The target is an HNH endonuclease signature motif containing protein from Lactiplantibacillus, possibly a single domain of it.

Target sequence: MRMKVCRMSGCNELVSYEQENPFCAKHASCYKPRPYQHYNKWERKQLSKDYNHNYRDKEANAFYHSVAWRKLSRVAKERAYMTCECCGHTALGKGKLVVDHITPRRIDKRKQLDSNNLWVLCYSCHYWKGQLEQDIYEDGDENFISNLDVATQWNKESCREWILAHKH

Starting nanobody, numbered sequentially along the chain: EVQLVESGGGLVQPGGSLRLSCTTSTSISRLLSMGWYRQAPGKQRELVASIIGFSVINYADSMKGRFTISRDNARNTVFLEMNNLTTEDTAVYYCNALKGRGGSGSKSYWGQGTQVTVSS

Predicted complex (target, then binder):
Amino acid sequence: MRMKVCRMSGCNELVSYEQENPFCAKHASCYKPRPYQHYNKWERKQLSKDYNHNYRDKEANAFYHSVAWRKLSRVAKERAYMTCECCGHTALGKGKLVVDHITPRRIDKRKQLDSNNLWVLCYSCHYWKGQLEQDIYEDGDENFISNLDVATQWNKESCREWILAHKH
Amino acid sequence: EVQLVESGGGLVQPGGSLRLSCTTSTSISRLLSMGWYRQAPGKQRELVASIIGFSVINYADSMKGRFTISRDNARNTVFLEMNNLTTEDTAVYYCNALKGRGGSGSKSYWGQGTQVTVSS
Repeated sequence: MRMKVCRMSGCNELVSYEQENPFCAKHASCYKPRPYQHYNKWERKQLSKDYNHNYRDKEANAFYHSVAWRKLSRVAKERAYMTCECCGHTALGKGKLVVDHITPRRIDKRKQLDSNNLWVLCYSCHYWKGQLEQDIYEDGDENFISNLDVATQWNKESCREWILAHKH
Repeated sequence: EVQLVESGGGLVQPGGSLRLSCTTSTSISRLLSMGWYRQAPGKQRELVASIIGFSVINYADSMKGRFTISRDNARNTVFLEMNNLTTEDTAVYYCNALKGRGGSGSKSYWGQGTQVTVSS
């Protein structure tokens, strides 16, 4: 294993010889890679992919902090009387319930403020709803044709039945 | 690893009825869905009817009122009762099962298909 000294004048920290950044973690911000590197076609696709991912996270954060969502979420919790709408368990504290979308926002944003597409879940049912969503909407099979036809048919009743059968 | 065996296809006259069966090698209660698809010559495979989870049933619009999907959990069997058949219902009918992977997506399983022919 080959090591070299950090490039910062007066620093004695060791860095791997294989490390592209010649500065240690303390001085890593001093590294200025070549500022005008021409990116190939693949690199440009990766940078665009990272930008789109970060943009979607920002959009989702803005949605969940919106006045419209906070009002709708509060009303849903109040109507549920601190009770999970899937299993019927009464939560001991308000922080133990989640307002979740029956059809996820990433699947159909037109329903994101539809009160009929919301339900209040305890953490356990919310966990199992997440497992179900991954199985319903994620592509894990080369014979994918039937998933879209079936995925759009899941509703509150089918989700509830599935979660109750698997949660125990 | 889910095996599906269809039966009940055949030749029938217009206006007639037919009952298809599909037996699975695994418990139906462990599946995300089961259903029937069909493929006519030169066309893409299309959904006919499905059972989503345990009790939610979906029909393609053109089959509503003529076809009935049902299941027998004890026999691991799903049925498609087809009534008032027309020549447009002529196709190979496929049983499909969708099995979840516990949060890692799903896998489709298909039967070999059974021919339904509606002709005078």

No measurement underlies these structures or binding outcomes; all are computed predictions.

## Mutant 1

Consider Arg101→Gln/Gly103→Pro, which is predicted to bind far worse than the starting design. Both original CDR3 residues hydrogen-bond through their backbones to target Asp135, and Arg101 also bonds to the backbone of target Gly140. The replacements merely graze the target, and binder Ser104 and Gly105 lose backbone bonds too. Proline lacks an amide hydrogen and restricts the backbone, which may disrupt the loop. The starting design remains the running best.

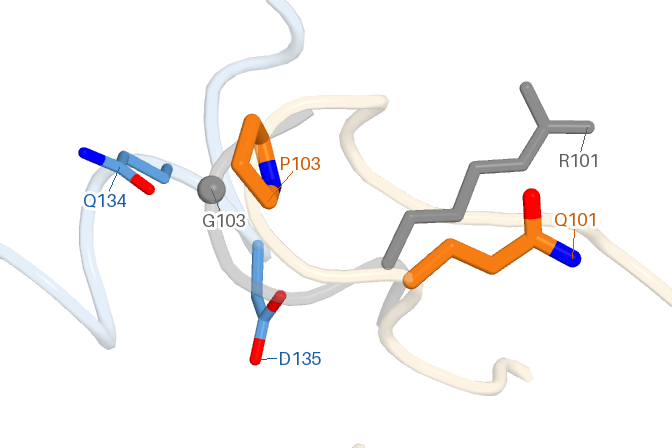
Arg101→Gln/Gly103→Pro near target Gln134 and Asp135, with old side chains gray, new ones orange and target residues blue. In every panel, a dashed line is a polar contact in that particular model; the discussion ignores those that don't recur across predictions.

## Mutant 2

With the running best as the baseline, Ile52→Leu/Gly53→Val sharply lowers predicted affinity. In CDR2, Ile52 packs against target Val150, Gln153 and Trp154; leucine loses Val150. Val53 brushes target Trp162, where glycine brushed Trp154. Binder Ser55, Ser104 and Gly105 lose backbone hydrogen bonds, suggesting that the altered branching unsettles both loops. Neither replacement is kept.

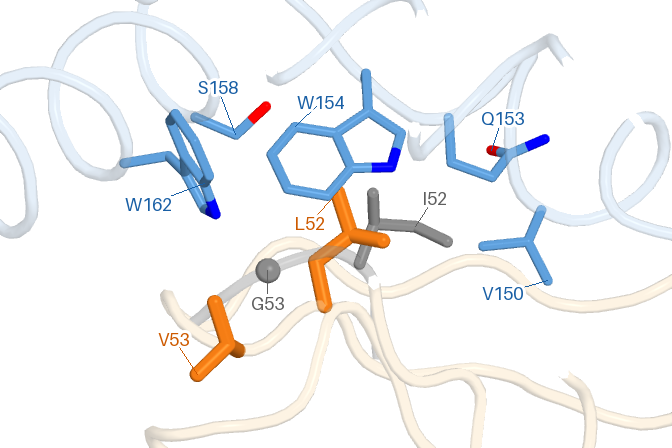
Ile52→Leu/Gly53→Val beside target Val150, Gln153, Trp154 and Trp162.

## Mutant 3

For the Asn58→Tyr/Leu98→His mutant, the modelled interface binds much worse, and the pair is dropped. Originally, Asn58 in CDR2 rests against target Gln153, while Leu98 in CDR3 lightly touches target Asn147 and Val150. The aromatic rings may fit poorly, but the mutant cannot be placed reliably, so its contacts are unknown.

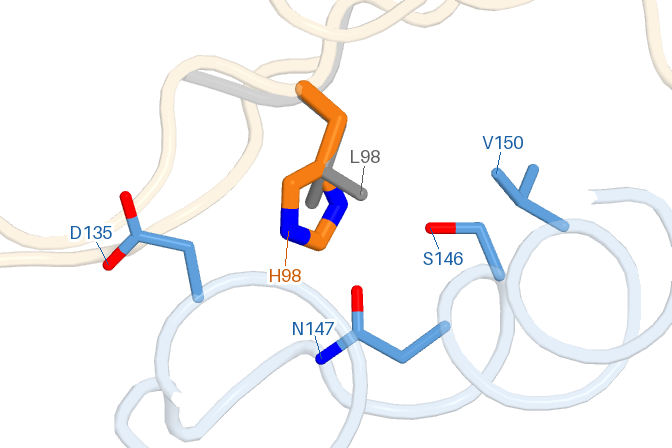
Leu98→His laid onto the earlier pose, near target Asn147 and Val150.

## Mutant 4

Gly103→Leu/Ser106→Lys: predicted binding deteriorates greatly versus the running best. Lys106 trades serine's hydrogen bond to the backbone of target Asp135 for a salt bridge with target Asp141, and Leu103 has no stable contact. The pose shifts, and binder Gly102, Ser104 and Gly105 lose backbone bonds. New charge pairs, including binder Arg101 with target Glu138, apparently cannot compensate. The running best stands.

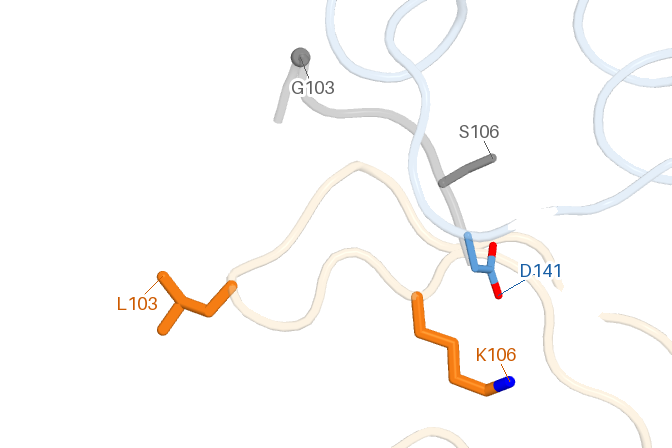
Gly103→Leu/Ser106→Lys with target Asp141, the old binder laid onto the new pose.

## Mutant 5

Once Leu32→Trp/Ser106→Asn is made, the binder is expected to grip far more loosely, so neither replacement stays. Leu32 in CDR1 nestles against target Asp135, Trp154 and Trp162. Tryptophan may overfill that space, and asparagine may miss serine's bond to the target backbone, but the pose is too uncertain to tell.

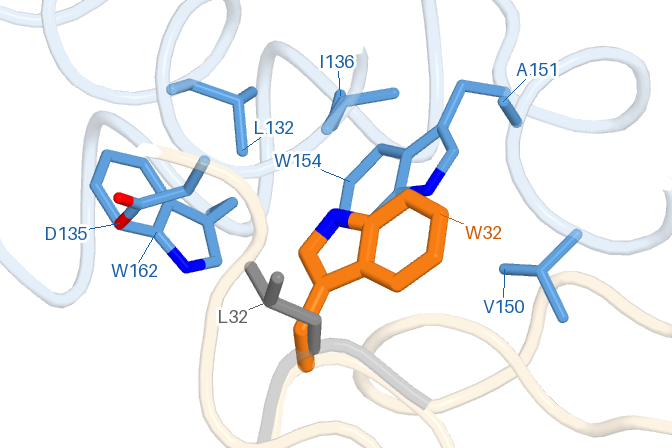
Leu32→Trp laid onto the earlier pose, among target Asp135, Trp154 and Trp162.

## Mutant 6

Consider Leu32→Phe/Gly53→Tyr, which greatly worsens predicted binding and is discarded. Both original residues lie by target Trp154, leucine packed against it and glycine just touching. Two added rings could crowd each other there, although no dependable pose emerges to show it.

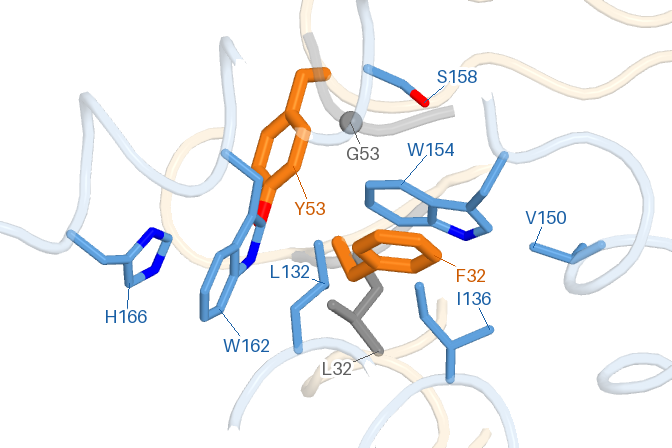
Leu32→Phe/Gly53→Tyr laid onto the earlier pose, near target Trp154 and Trp162.

## Mutant 7

Against the running best, Ile52→Leu/Asn96→Ile lowers computed affinity steeply. Leu52 keeps target Trp154 but loses Val150 and Gln153. In CDR3, Ile96 packs against target Phe144, whereas asparagine skimmed Ser146. The pose moves, and binder Gly105 loses its bond to target Asp135. Both Leu52 mutants give up Val150, suggesting that isoleucine's shape suits this surface. The pair is set aside.

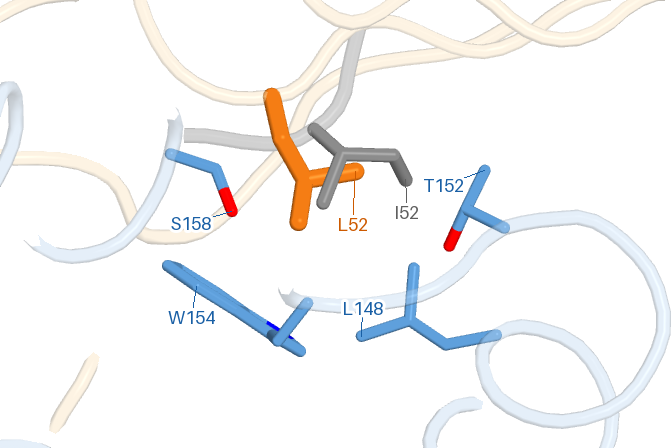
Ile52→Leu near target Trp154 and Ser158, the old binder laid onto the new pose.

## Mutant 8

For Leu98→Asn/Gly103→Asp, the interface is predicted to bind far worse, leaving the running best unchanged. Leu98's light touch on target Val150 passes to a polar residue, and an acid replaces the glycine that bonds to target Asp135. Charge repulsion is plausible, but there is no trustworthy pose to support it.

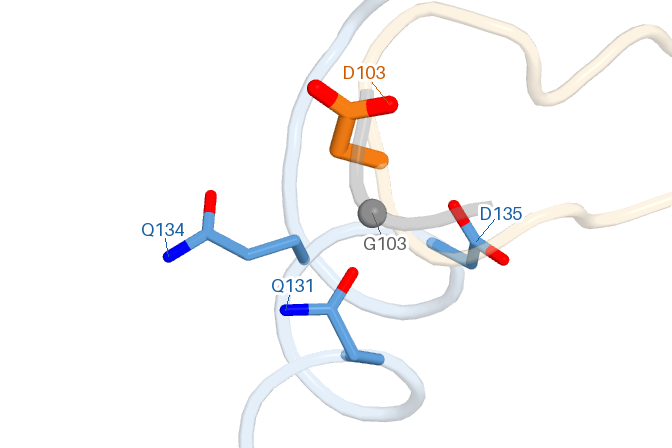
Gly103→Asp laid onto the earlier pose, beside target Gln131, Gln134 and Asp135.

## Mutant 9

Ser33→Asp/Arg101→Asn: modelled binding falls far below the running best. Ser33 in CDR1 grazes target Val150, a poor partner for a charge, and asparagine lacks the reach of Arg101, which bonds to target Gly140. Either could matter, since the mutant's placement is unresolved. Neither is retained.

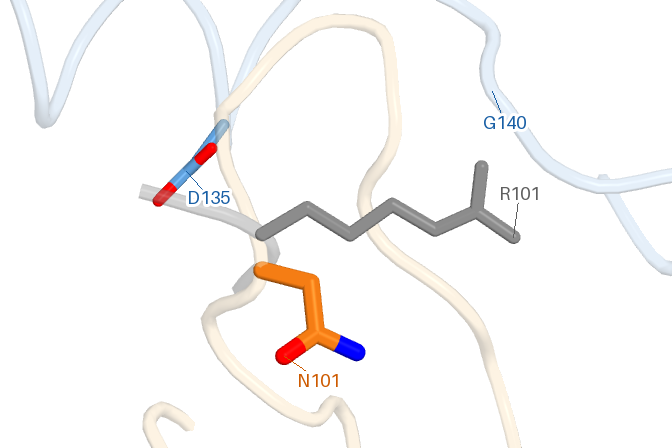
Arg101→Asn laid onto the earlier pose, near target Asp135 and Gly140.

## Mutant 10

With Gly100→Trp/Gly103→Leu in place, the predicted grip is much looser, and both glycines are restored. Gly100 brushes target Asp135 and Gly103 hydrogen-bonds to it. Glycine permits tight turns that bulky residues resist, which may matter here, though the model settles on no reliable arrangement.

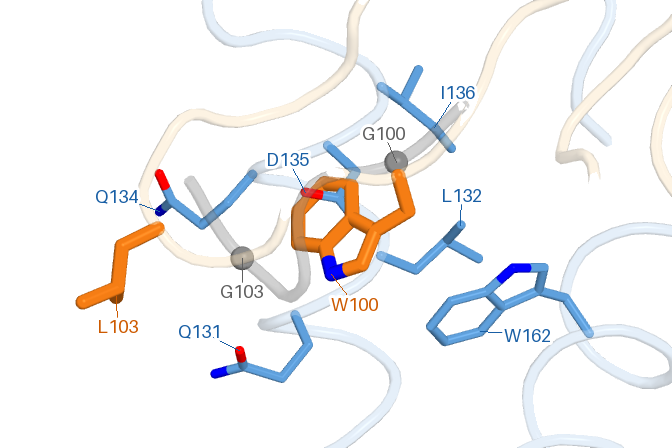
Gly100→Trp/Gly103→Leu laid onto the earlier pose, around target Gln134 and Asp135.

## Mutant 11

Consider Asn58→Thr/Leu98→Ser, which is expected to weaken binding greatly. Neither smaller residue holds a stable contact, so Asn58's packing against target Gln153 disappears. The binder shifts: its Arg30 reaches target Ala165 and His166, while its Ser55 loses its hydrogen bonds to target Glu161. The original side chains may help keep the binder seated, and both remain.

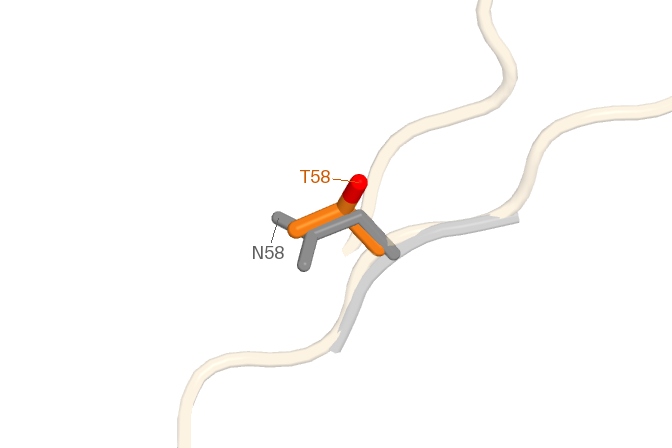
Asn58→Thr, the old binder laid onto the new pose, with no target residue near enough to draw.

## Mutant 12

Relative to the running best, Leu32→Arg/Ser33→Asp markedly lowers predicted affinity and is not adopted. It puts charges where leucine meets target Trp154 and Trp162 and serine approaches Val150. Burying them would probably be costly, but the pose is too doubtful to confirm this.

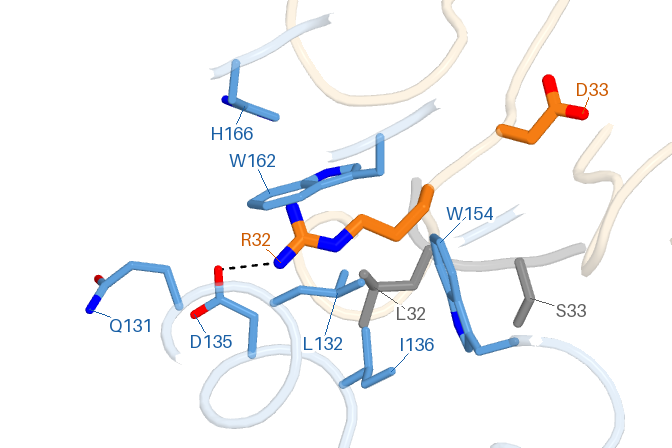
Leu32→Arg/Ser33→Asp near target Asp135, Trp154 and Trp162.

## Mutant 13

For Gly53→Tyr/Ser55→Arg, the modelled interface binds about as well as before. Tyr53 packs against target Trp154, Glu161 and Trp162, and Arg55 exchanges serine's hydrogen bonds to Glu161 for a salt bridge. However, binder Leu32 loses target Trp162 while gaining Ile136, and binder Phe54 loses target Ala165. Gains and losses seem to cancel, and the running best stays. Position 53 can apparently hold a ring, so tyrosine alone need not explain Mutant 6.

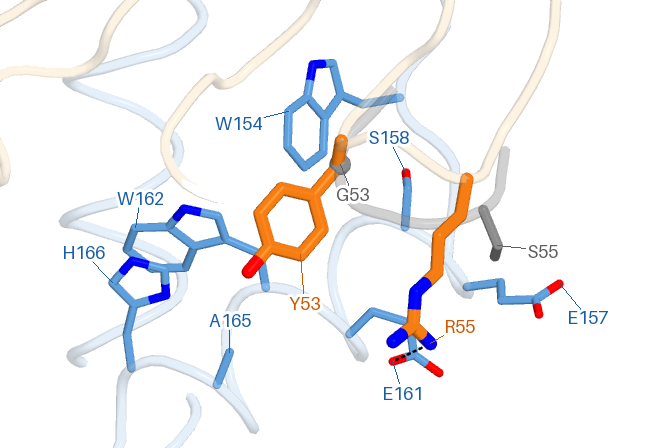
Gly53→Tyr/Ser55→Arg beside target Trp154, Glu161 and Trp162.

## Mutant 14

Ser33→Lys/Ser106→Met: computed binding drops steeply, and both serines are kept. Lysine brings a long, charged chain toward target Val150, and methionine lacks the hydroxyl with which Ser106 bonds to the backbone of target Asp135. With no credible pose, their effects cannot be separated.

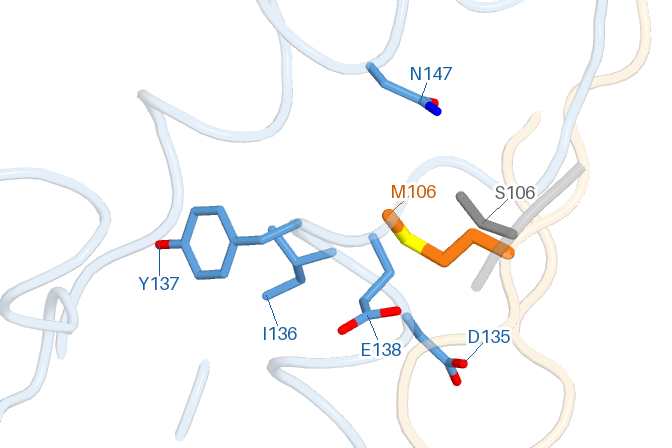
Ser106→Met laid onto the earlier pose, near target Asp135, Ile136 and Glu138.

## Mutant 15

Once Ser29→Asn/Gly53→Ala is made, the binder is predicted to grip more tightly than the running best does. Ala53 packs against target Trp154, Ser158 and Trp162, where glycine only grazed Trp154. Asn29 in CDR1 brushes target Trp162 and His166, where serine had no lasting contact. Binder Ser50 gains a hydrogen bond to target Gln153, and Phe54 a backbone bond to target Glu161. The methyl group plausibly fills a gap without displacing its neighbours, though Asn29 may share the credit. This becomes the running best.

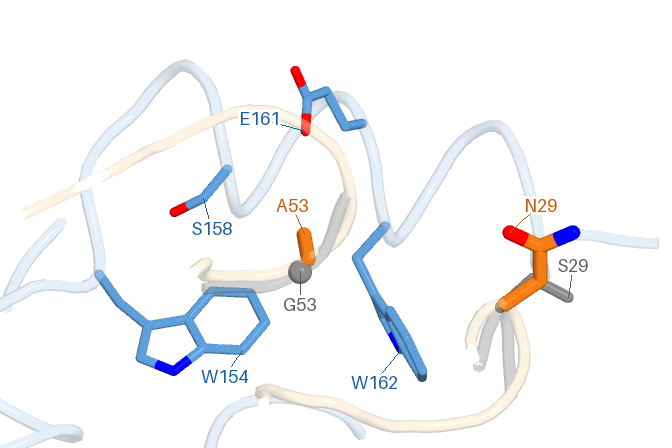
Ser29→Asn/Gly53→Ala with target Trp154, Ser158, Glu161 and Trp162.

## Mutant 16

Consider Ile57→Lys/Ser104→Arg, which improves predicted binding over the new running best. Position 57 in CDR2 has no stable target contact before or after, and Arg104 keeps serine's backbone bond to target Asp135. These contacts do not explain the gain, though added positive charge may suit this acidic surface. Both replacements are carried forward.

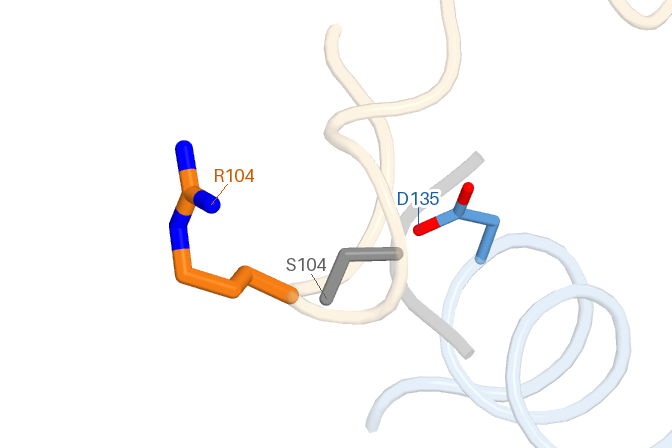
Ser104→Arg beside target Asp135.

## The resulting design

The overall best carries Ser29→Asn/Gly53→Ala/Ile57→Lys/Ser104→Arg. It is predicted to bind far better than the start, with a confidently modelled interface.

Final sequence: EVQLVESGGGLVQPGGSLRLSCTTSTSINRLLSMGWYRQAPGKQRELVASIIAFSVKNYADSMKGRFTISRDNARNTVFLEMNNLTTEDTAVYYCNALKGRGGRGSKSYWGQGTQVTVSS

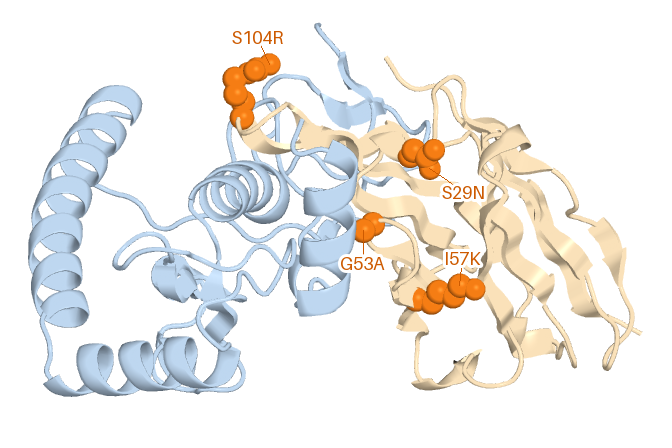
The final complex, target pale blue and binder pale orange, with side chains that differ from the start as orange spheres.

## What the target wants

The predictions favor a CDR3 whose residues 101 to 105 offer backbone hydrogen bonds to target Asp135, with Ser106 bonding to that residue's backbone. They favor keeping Gly103, while position 104 accepts arginine.

Around target Trp154 and Trp162, they favor compact nonpolar residues: binder Leu32, Ile52 and Ala53. Binder Phe54 adds a ring against target Trp162, Ala165 and His166. Polar groups complete the interface, with binder Ser55 bonding to target Glu161, Ser50 and Asn58 to target Gln153, Tyr37 to target Asp149, and the Asn29 backbone to target His166.

The predictions disfavor rings or charge at binder position 32, charge at 33, leucine at 52, and the replacements tried at 58, 98, 101, 103 and 106. Because every mutant pairs two replacements, these cautions apply to combinations and do not establish the effect of any one alone.